The target was a bacterial thiol reductase thioredoxin, with this sequence: MFQDFDPHRPEPARESVDAMKGPAVLEFGANWCPICQGAQPLIKAALDKHPEIEHIKVEDGKGKPLGRSYKVKLWPTLIFLKDGQEVARLVRPDNGGAIAKALAEL

The starting binder was a nanobody (VHH), with this sequence: QVQLVESGGGLVQAGGSLRLSCAASGITSSNIWRGWYRQAPGKERELVAGIFLKIGKTYYADSVKGRFTISRDNAKNTVYLQMNSLKPEDTAVYYCAAFDVDDIRNPYWGQGTQVTVSS

Folding the sequences together gives this model.
Amino acid sequence: MFQDFDPHRPEPARESVDAMKGPAVLEFGANWCPICQGAQPLIKAALDKHPEIEHIKVEDGKGKPLGRSYKVKLWPTLIFLKDGQEVARLVRPDNGGAIAKALAEL
Amino acid sequence: QVQLVESGGGLVQAGGSLRLSCAASGITSSNIWRGWYRQAPGKERELVAGIFLKIGKTYYADSVKGRFTISRDNAKNTVYLQMNSLKPEDTAVYYCAAFDVDDIRNPYWGQGTQVTVSS
């Protein structure tokens, strides 16, 4: 799975995401985004405690349909998935408690 | 319509200095990031320095801290990058960029200015 936003890797199709089984987190953003860069330690610290949860980093922007399909407007945005179904989201998380709570409910 | 125009690039010897300017027009948001990015051949574009204009918070990449300084002239809608103690590894096309913190999917980019540092 992706560690950084990879502009050369095609994003997964929405249908493929919807068909996923088990817990996962989509993270939308871009490497050039200073807000995304600032959030990385917080997100990494929380997700490192849950190695069973798949963490998928998706570059978003103009012409990128996956983030549009989730109506992502701001970065970073975390979409929490259970069996491909969104059960929560966090926009520009600034505390680990909110991330930890969302992860515990997956 | 937002336009960003860089100037100040050129050829300079190692240890020298350059000052880049980025003049902006058409920006209507009060919550704007203004930043400098660079891209060397065969490498990804990287964030060099920037400023959140509303709160005055600055950012610098570790590779340029202590050598580069971002500043602004709000009356001219211009940000500057003072580049001192230049090294050959600073050679790149430098781009200025702006985005509304509340509309990040629509960044604006300048056309870029070449900086070449010779040994």

The site spanned the target's loop residues W32, C33, D60 to K62, V72 to W75 and R92, along with P34, I35, Q37, G67 and R68 in helices. The nanobody met it mainly through CDR3, with help from CDR1, CDR2 and the framework. Residues are numbered sequentially along each chain, without an antibody numbering scheme. Every structure and outcome here was predicted by computation, and none was measured.

Each candidate was made by substituting binder residues in the incumbent, the best design up to that point, and was then compared with it.

The first candidate carried F99Y in CDR3, and predicted binding was much weaker. Like the phenylalanine, the tyrosine rested against the target's W32 and P34, while a hydrogen bond from binder E44 to target H8 disappeared. The added hydroxyl may have been poorly accommodated in these largely nonpolar surroundings.

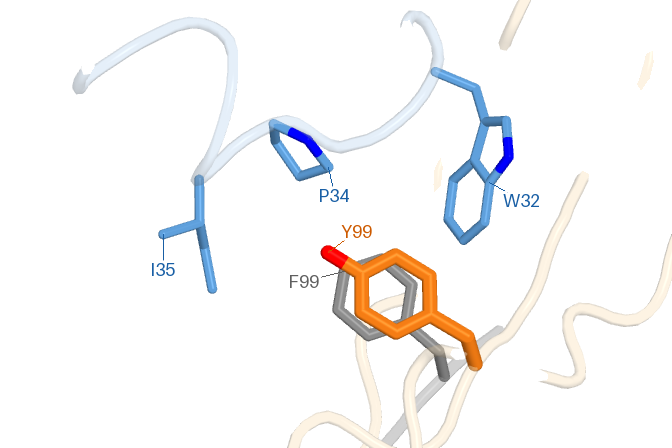
F99Y beside target W32, P34 and I35, with the old side chain in gray, the new one in orange and the target's residues in blue. The close-ups each come from a single predicted structure, whose polar contacts are dashed; the discussion ignores those that don't recur across predictions.

With F99L, the modelled interaction got weaker. Leucine reached the same two target residues, W32 and P34, so the contacts alone did not explain the loss. A branched side chain probably covered their rings less well than a flat one.

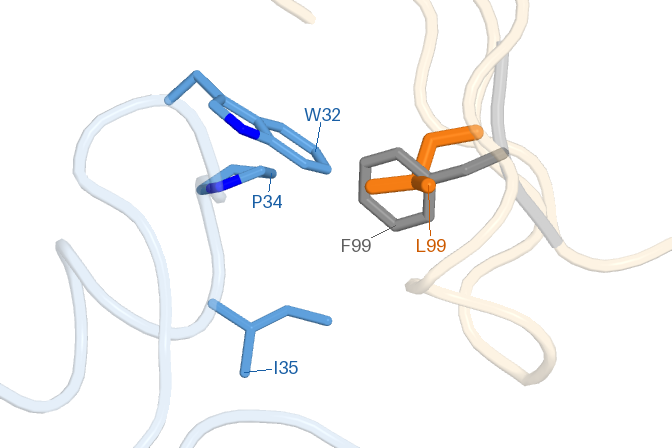
F99L with target W32, P34 and I35.

Combining F99W with P107K, also in CDR3, gave a candidate expected to be a much weaker binder. Both original residues had leaned on target W32, and no reliable binding arrangement emerged once they were replaced. The extra bulk, the new charge or both could have been responsible.

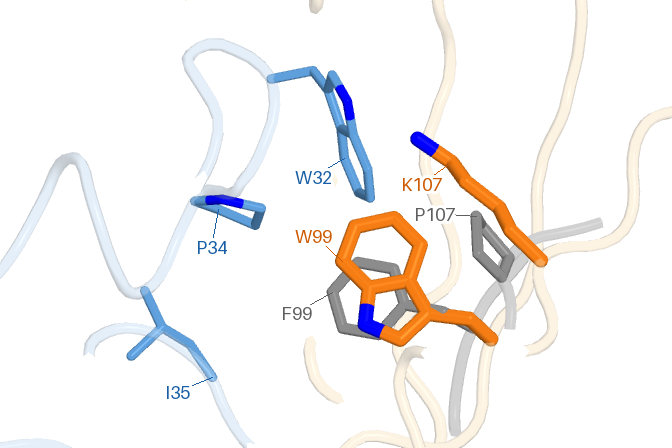
F99W and P107K near target W32, P34 and I35.

R105W, in CDR3, left predicted binding about the same. The arginine had formed a salt bridge with target D60 and hydrogen bonds to the backbone of G61 and V72, but it also lay near the positively charged R68. Tryptophan instead lay against the target's G61, K62, R68 and W75. Broader packing and relief from repulsion may have offset the lost polar bonds, and the starting design remained the incumbent.

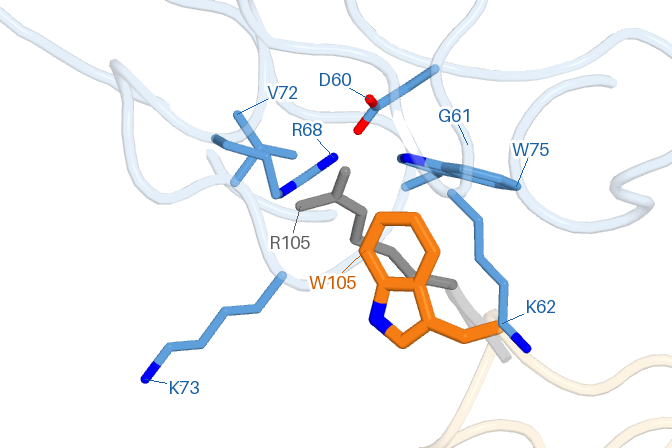
R105W among target D60, G61, K62, R68, V72, K73 and W75.

The next candidate had V101L in CDR3, and its modelled interaction was weaker. Position 101 kept its backbone hydrogen bond to target R92, and the longer leucine also reached target I35. Binder F52, however, lost its own contact with I35, suggesting that the leucine displaced a useful neighbour.

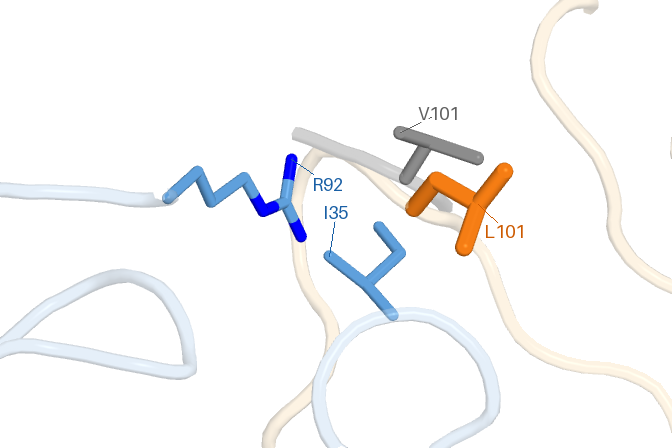
V101L next to target I35 and R92.

When F52K in CDR2 was paired with R105S, predicted binding became much weaker. The phenylalanine had covered the target's P34 and I35, and the arginine had made its polar bonds around target D60. With a charge facing the first patch and only a short side chain at the second, the complex could not be modelled with confidence. The two effects could not be separated.

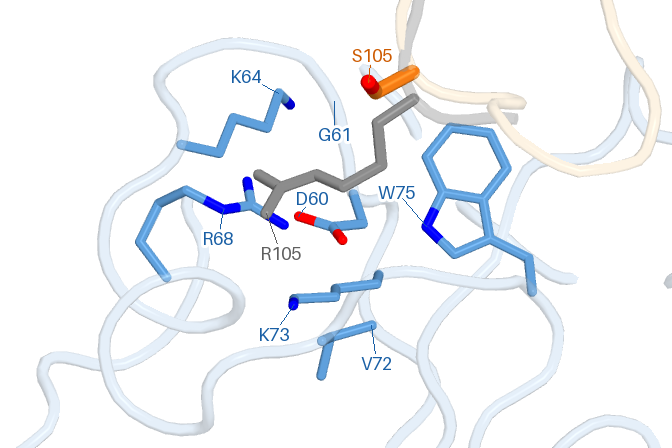
R105S with target D60, G61, K64, R68, V72, K73 and W75.

W33I, in CDR1, was expected to make a much weaker binder. The tryptophan had touched target P34, and isoleucine touched both P34 and I35, but binder F52 came away from P34. The large ring may have provided a better fit and supported its neighbour. Touching more target residues did not by itself make a better interface.

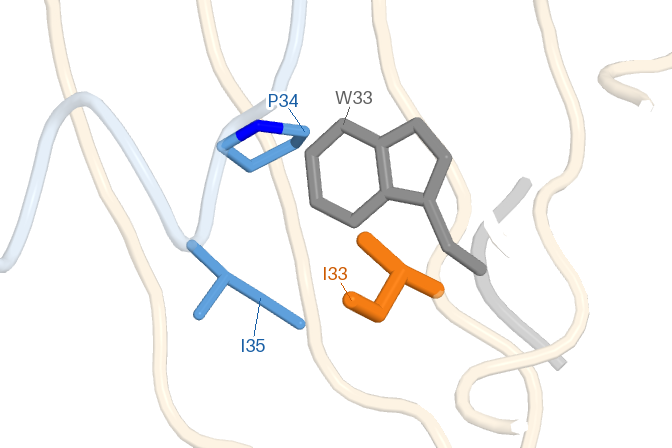
W33I facing target P34 and I35.

The modelled interaction got much weaker with K54S in CDR2 and P107A together. Neither residue at position 54 made lasting contact with the target, and alanine met target W32 as proline had. The losses lay elsewhere: binder E44 let go of target H8, binder F52 of target P34, and binder R105 of the target's V72 backbone. Removing a rigid proline may have loosened CDR3, although K54S could also have contributed.

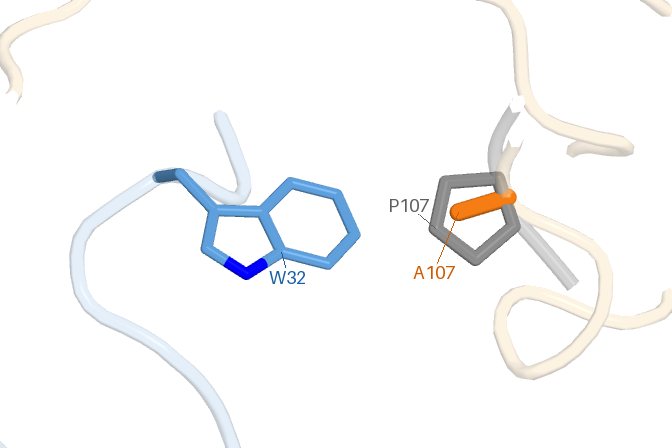
P107A beside target W32.

P107Y came next, and predicted binding was stronger. Where proline had touched only target W32, tyrosine also reached G61, K62 and W75 and hydrogen-bonded with K62, including its backbone. Binder F99 gained target I35, and binder I104 formed a backbone-to-backbone hydrogen bond with target K73, though a few contacts elsewhere were lost. The benefit may have come from the tyrosine itself or from this wider resettling of CDR3. The candidate became the incumbent.

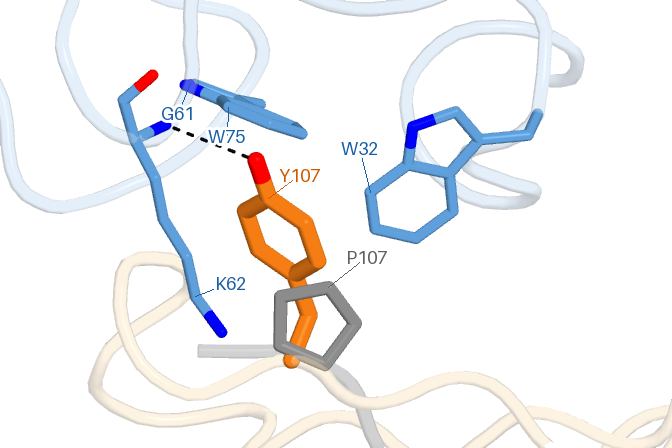
P107Y with target W32, G61, K62 and W75.

On that background, F99G made the modelled interaction much weaker. Glycine held none of the phenylalanine's contacts with target W32, P34 and I35, and binder Y107 lost its contact with target G61 and its hydrogen bonds to K62. The ring at 99 appeared both to fill a hydrophobic space and to steady the loop.

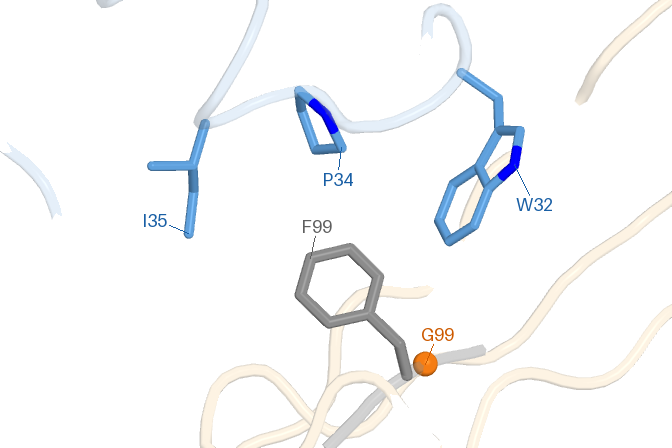
F99G near target W32, P34 and I35.

A candidate with D103Y in CDR3 was expected to be a weaker binder. Both aspartate and tyrosine only grazed the target's K73 and L74. Binder R105 regained bonds to target D60 and G61 that it had lacked in the incumbent, but it again approached the like charge of target R68. The ring added little, and removing a negative charge near K73 may have been costly.

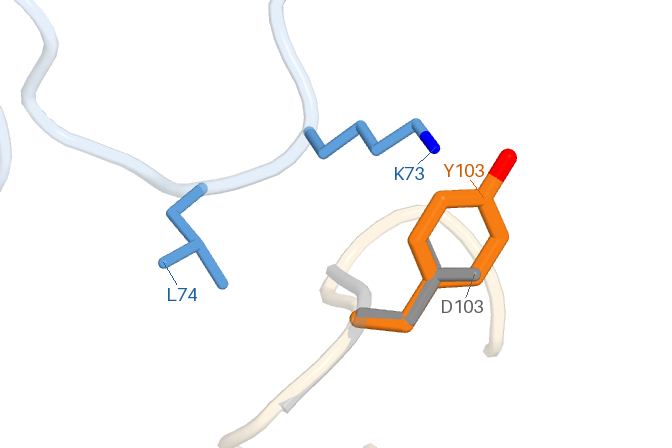
D103Y beside target K73 and L74.

For D103W, predicted binding was weaker. Tryptophan made fuller contact with target K73 than aspartate had, while binder R105 once more sat near the charge of target R68. The two results at 103 suggested that an acidic side chain suited this lysine better than an aromatic one.

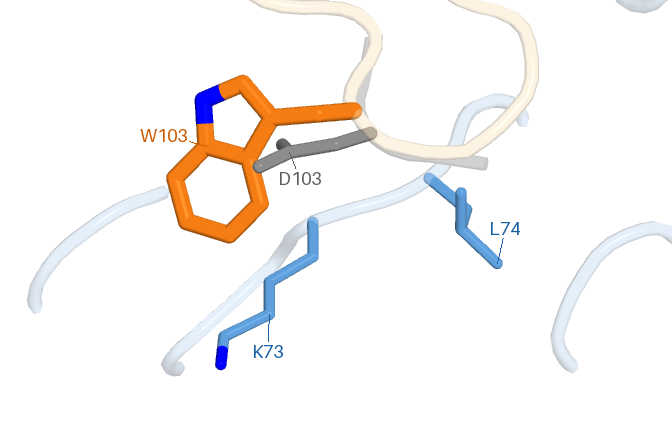
D103W beside target K73 and L74.

Two CDR3 substitutions, I104W and R105W, together gave a much weaker modelled interaction. Isoleucine had rested on target L74 and W75 and bonded to the K73 backbone. Its replacement kept W75 but lost the other two, shifting toward target C33, P34 and I35, while binder F99 and Y107 shed contacts. Binder W105 lay on target G61, K62 and R68. Since R105W alone had been neutral, crowding at 104 was the likelier cause, though that earlier test used a different background.

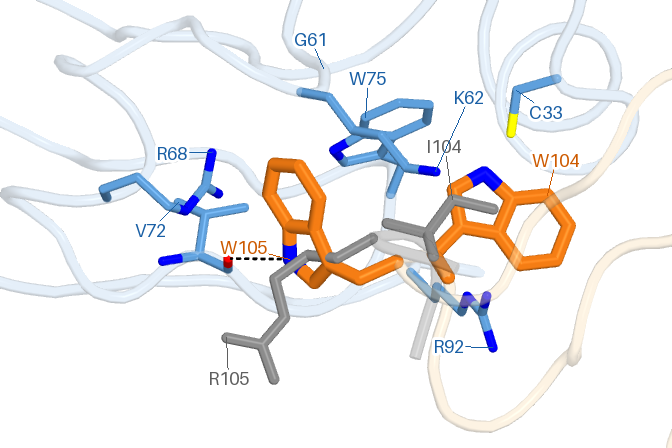
I104W and R105W among target C33, G61, K62, R68, V72, W75 and R92.

With Y59F in CDR2, predicted binding was essentially unchanged. The tyrosine had hydrogen-bonded to target Q37 in the starting design but only brushed it in the incumbent, and phenylalanine made no consistent contact. The hydroxyl seemed dispensable, and the substitution was not kept.

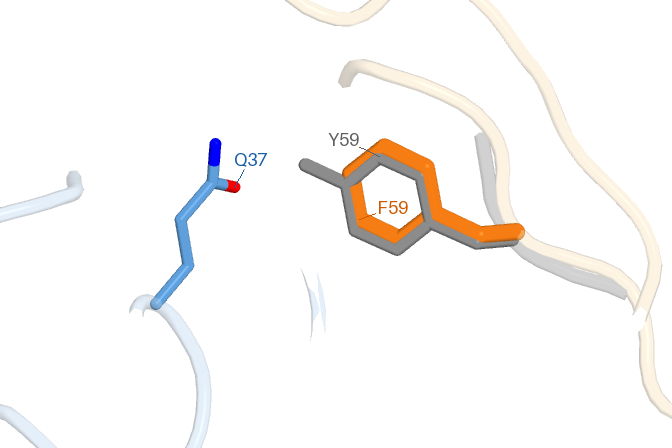
Y59F near target Q37.

The candidate carrying R105Y was expected to be a stronger binder. In the incumbent, arginine had pressed against target R68 and sat close to K73, both positive like itself. Tyrosine hydrogen-bonded to target D60 and settled against D60, G61 and K73. It probably helped by removing repulsion while still offering D60 a partner, a bond that tryptophan had not made. This candidate took over as the incumbent.

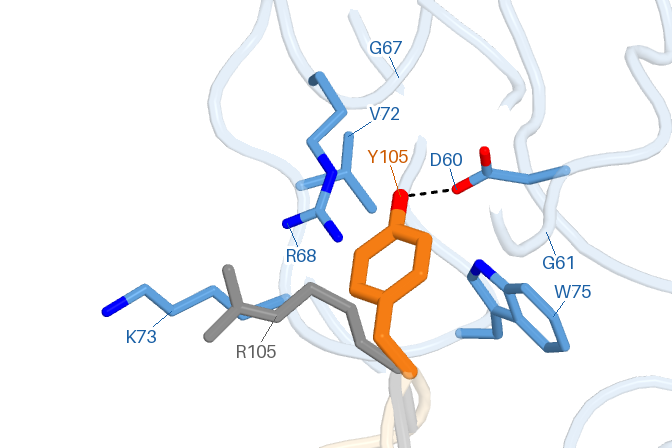
R105Y among target D60, G61, G67, R68, V72, K73 and W75.

Y59S and I104M were then introduced together, and the modelled interaction got stronger. Serine gave up the tyrosine's marginal contact with target Q37. Methionine kept the isoleucine's contacts with target L74, W75 and the K73 backbone and added W32, while binder Y105 gained target W75. A flexible hydrophobic chain plausibly fitted well between the two target tryptophans, but neither substitution was tested alone. Both were carried into the new incumbent.

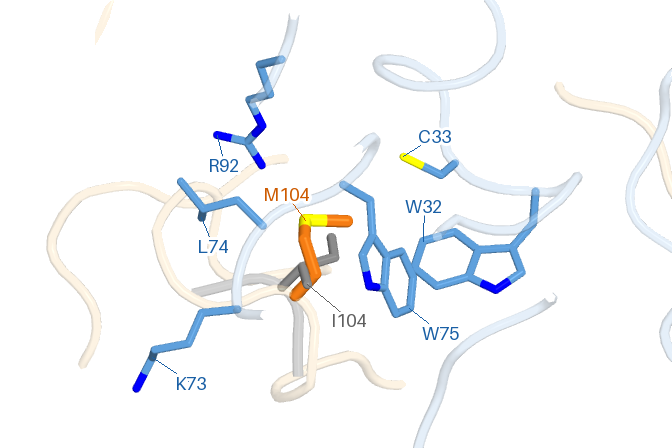
I104M with target W32, C33, K73, L74, W75 and R92.

Y107N left the modelled interaction about as strong as before. Asparagine kept only the contact with target W32, giving up G61, K62 and W75. Binder Y105 lost target W75 but gained a hydrogen bond to the target's R68 backbone, which may have compensated. The tyrosine's extra contacts were therefore not essential on this background, and they may not have been the whole reason for its earlier benefit. The incumbent stayed.

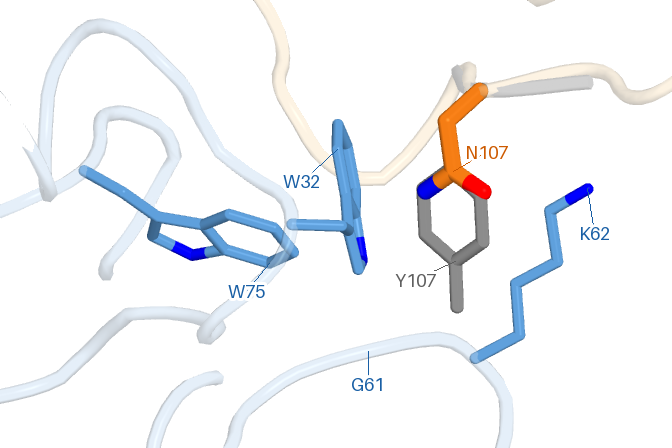
Y107N with target W32, G61, K62 and W75.

The best design overall carried Y59S, I104M, R105Y and P107Y. It had a confidently modelled interface and was expected to be a much stronger binder than the starting nanobody. Its sequence was: QVQLVESGGGLVQAGGSLRLSCAASGITSSNIWRGWYRQAPGKERELVAGIFLKIGKTSYADSVKGRFTISRDNAKNTVYLQMNSLKPEDTAVYYCAAFDVDDMYNYYWGQGTQVTVSS

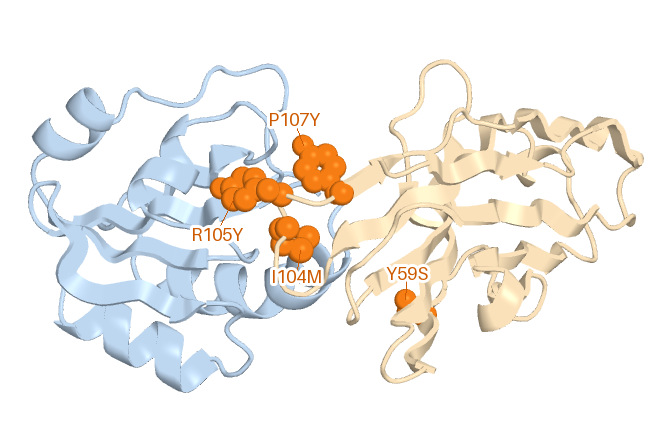
The whole final complex, with the target in pale blue, the binder in pale orange and the side chains that differ from the start as orange spheres.

Taken together, the predictions favored a close hydrophobic fit over the target's W32, P34 and I35. Binder F99 was central, and every replacement fared worse, whether smaller or more polar. Binder W33 and V101 also did better than their alternatives, while F52 and the framework residues Y37, L47 and W109 completed this surface, though none of those four was changed alone.

Along the target's D60 to K62 and V72 to W75, the predictions favored a moderately sized hydrophobic residue at binder position 104, with its backbone bonded to target K73. At 105 they favored an uncharged tyrosine able to hydrogen-bond to target D60, and at 103 an aspartate, which formed a salt bridge with target K73 in the final model. Position 107 accepted tyrosine or asparagine against target W32, and position 59 needed no direct contact. They argued against aromatic residues at 103, a positive charge at 105 between the target's R68 and K73, and added bulk at 101 or, probably, 104 that pushed neighbouring residues off their contacts.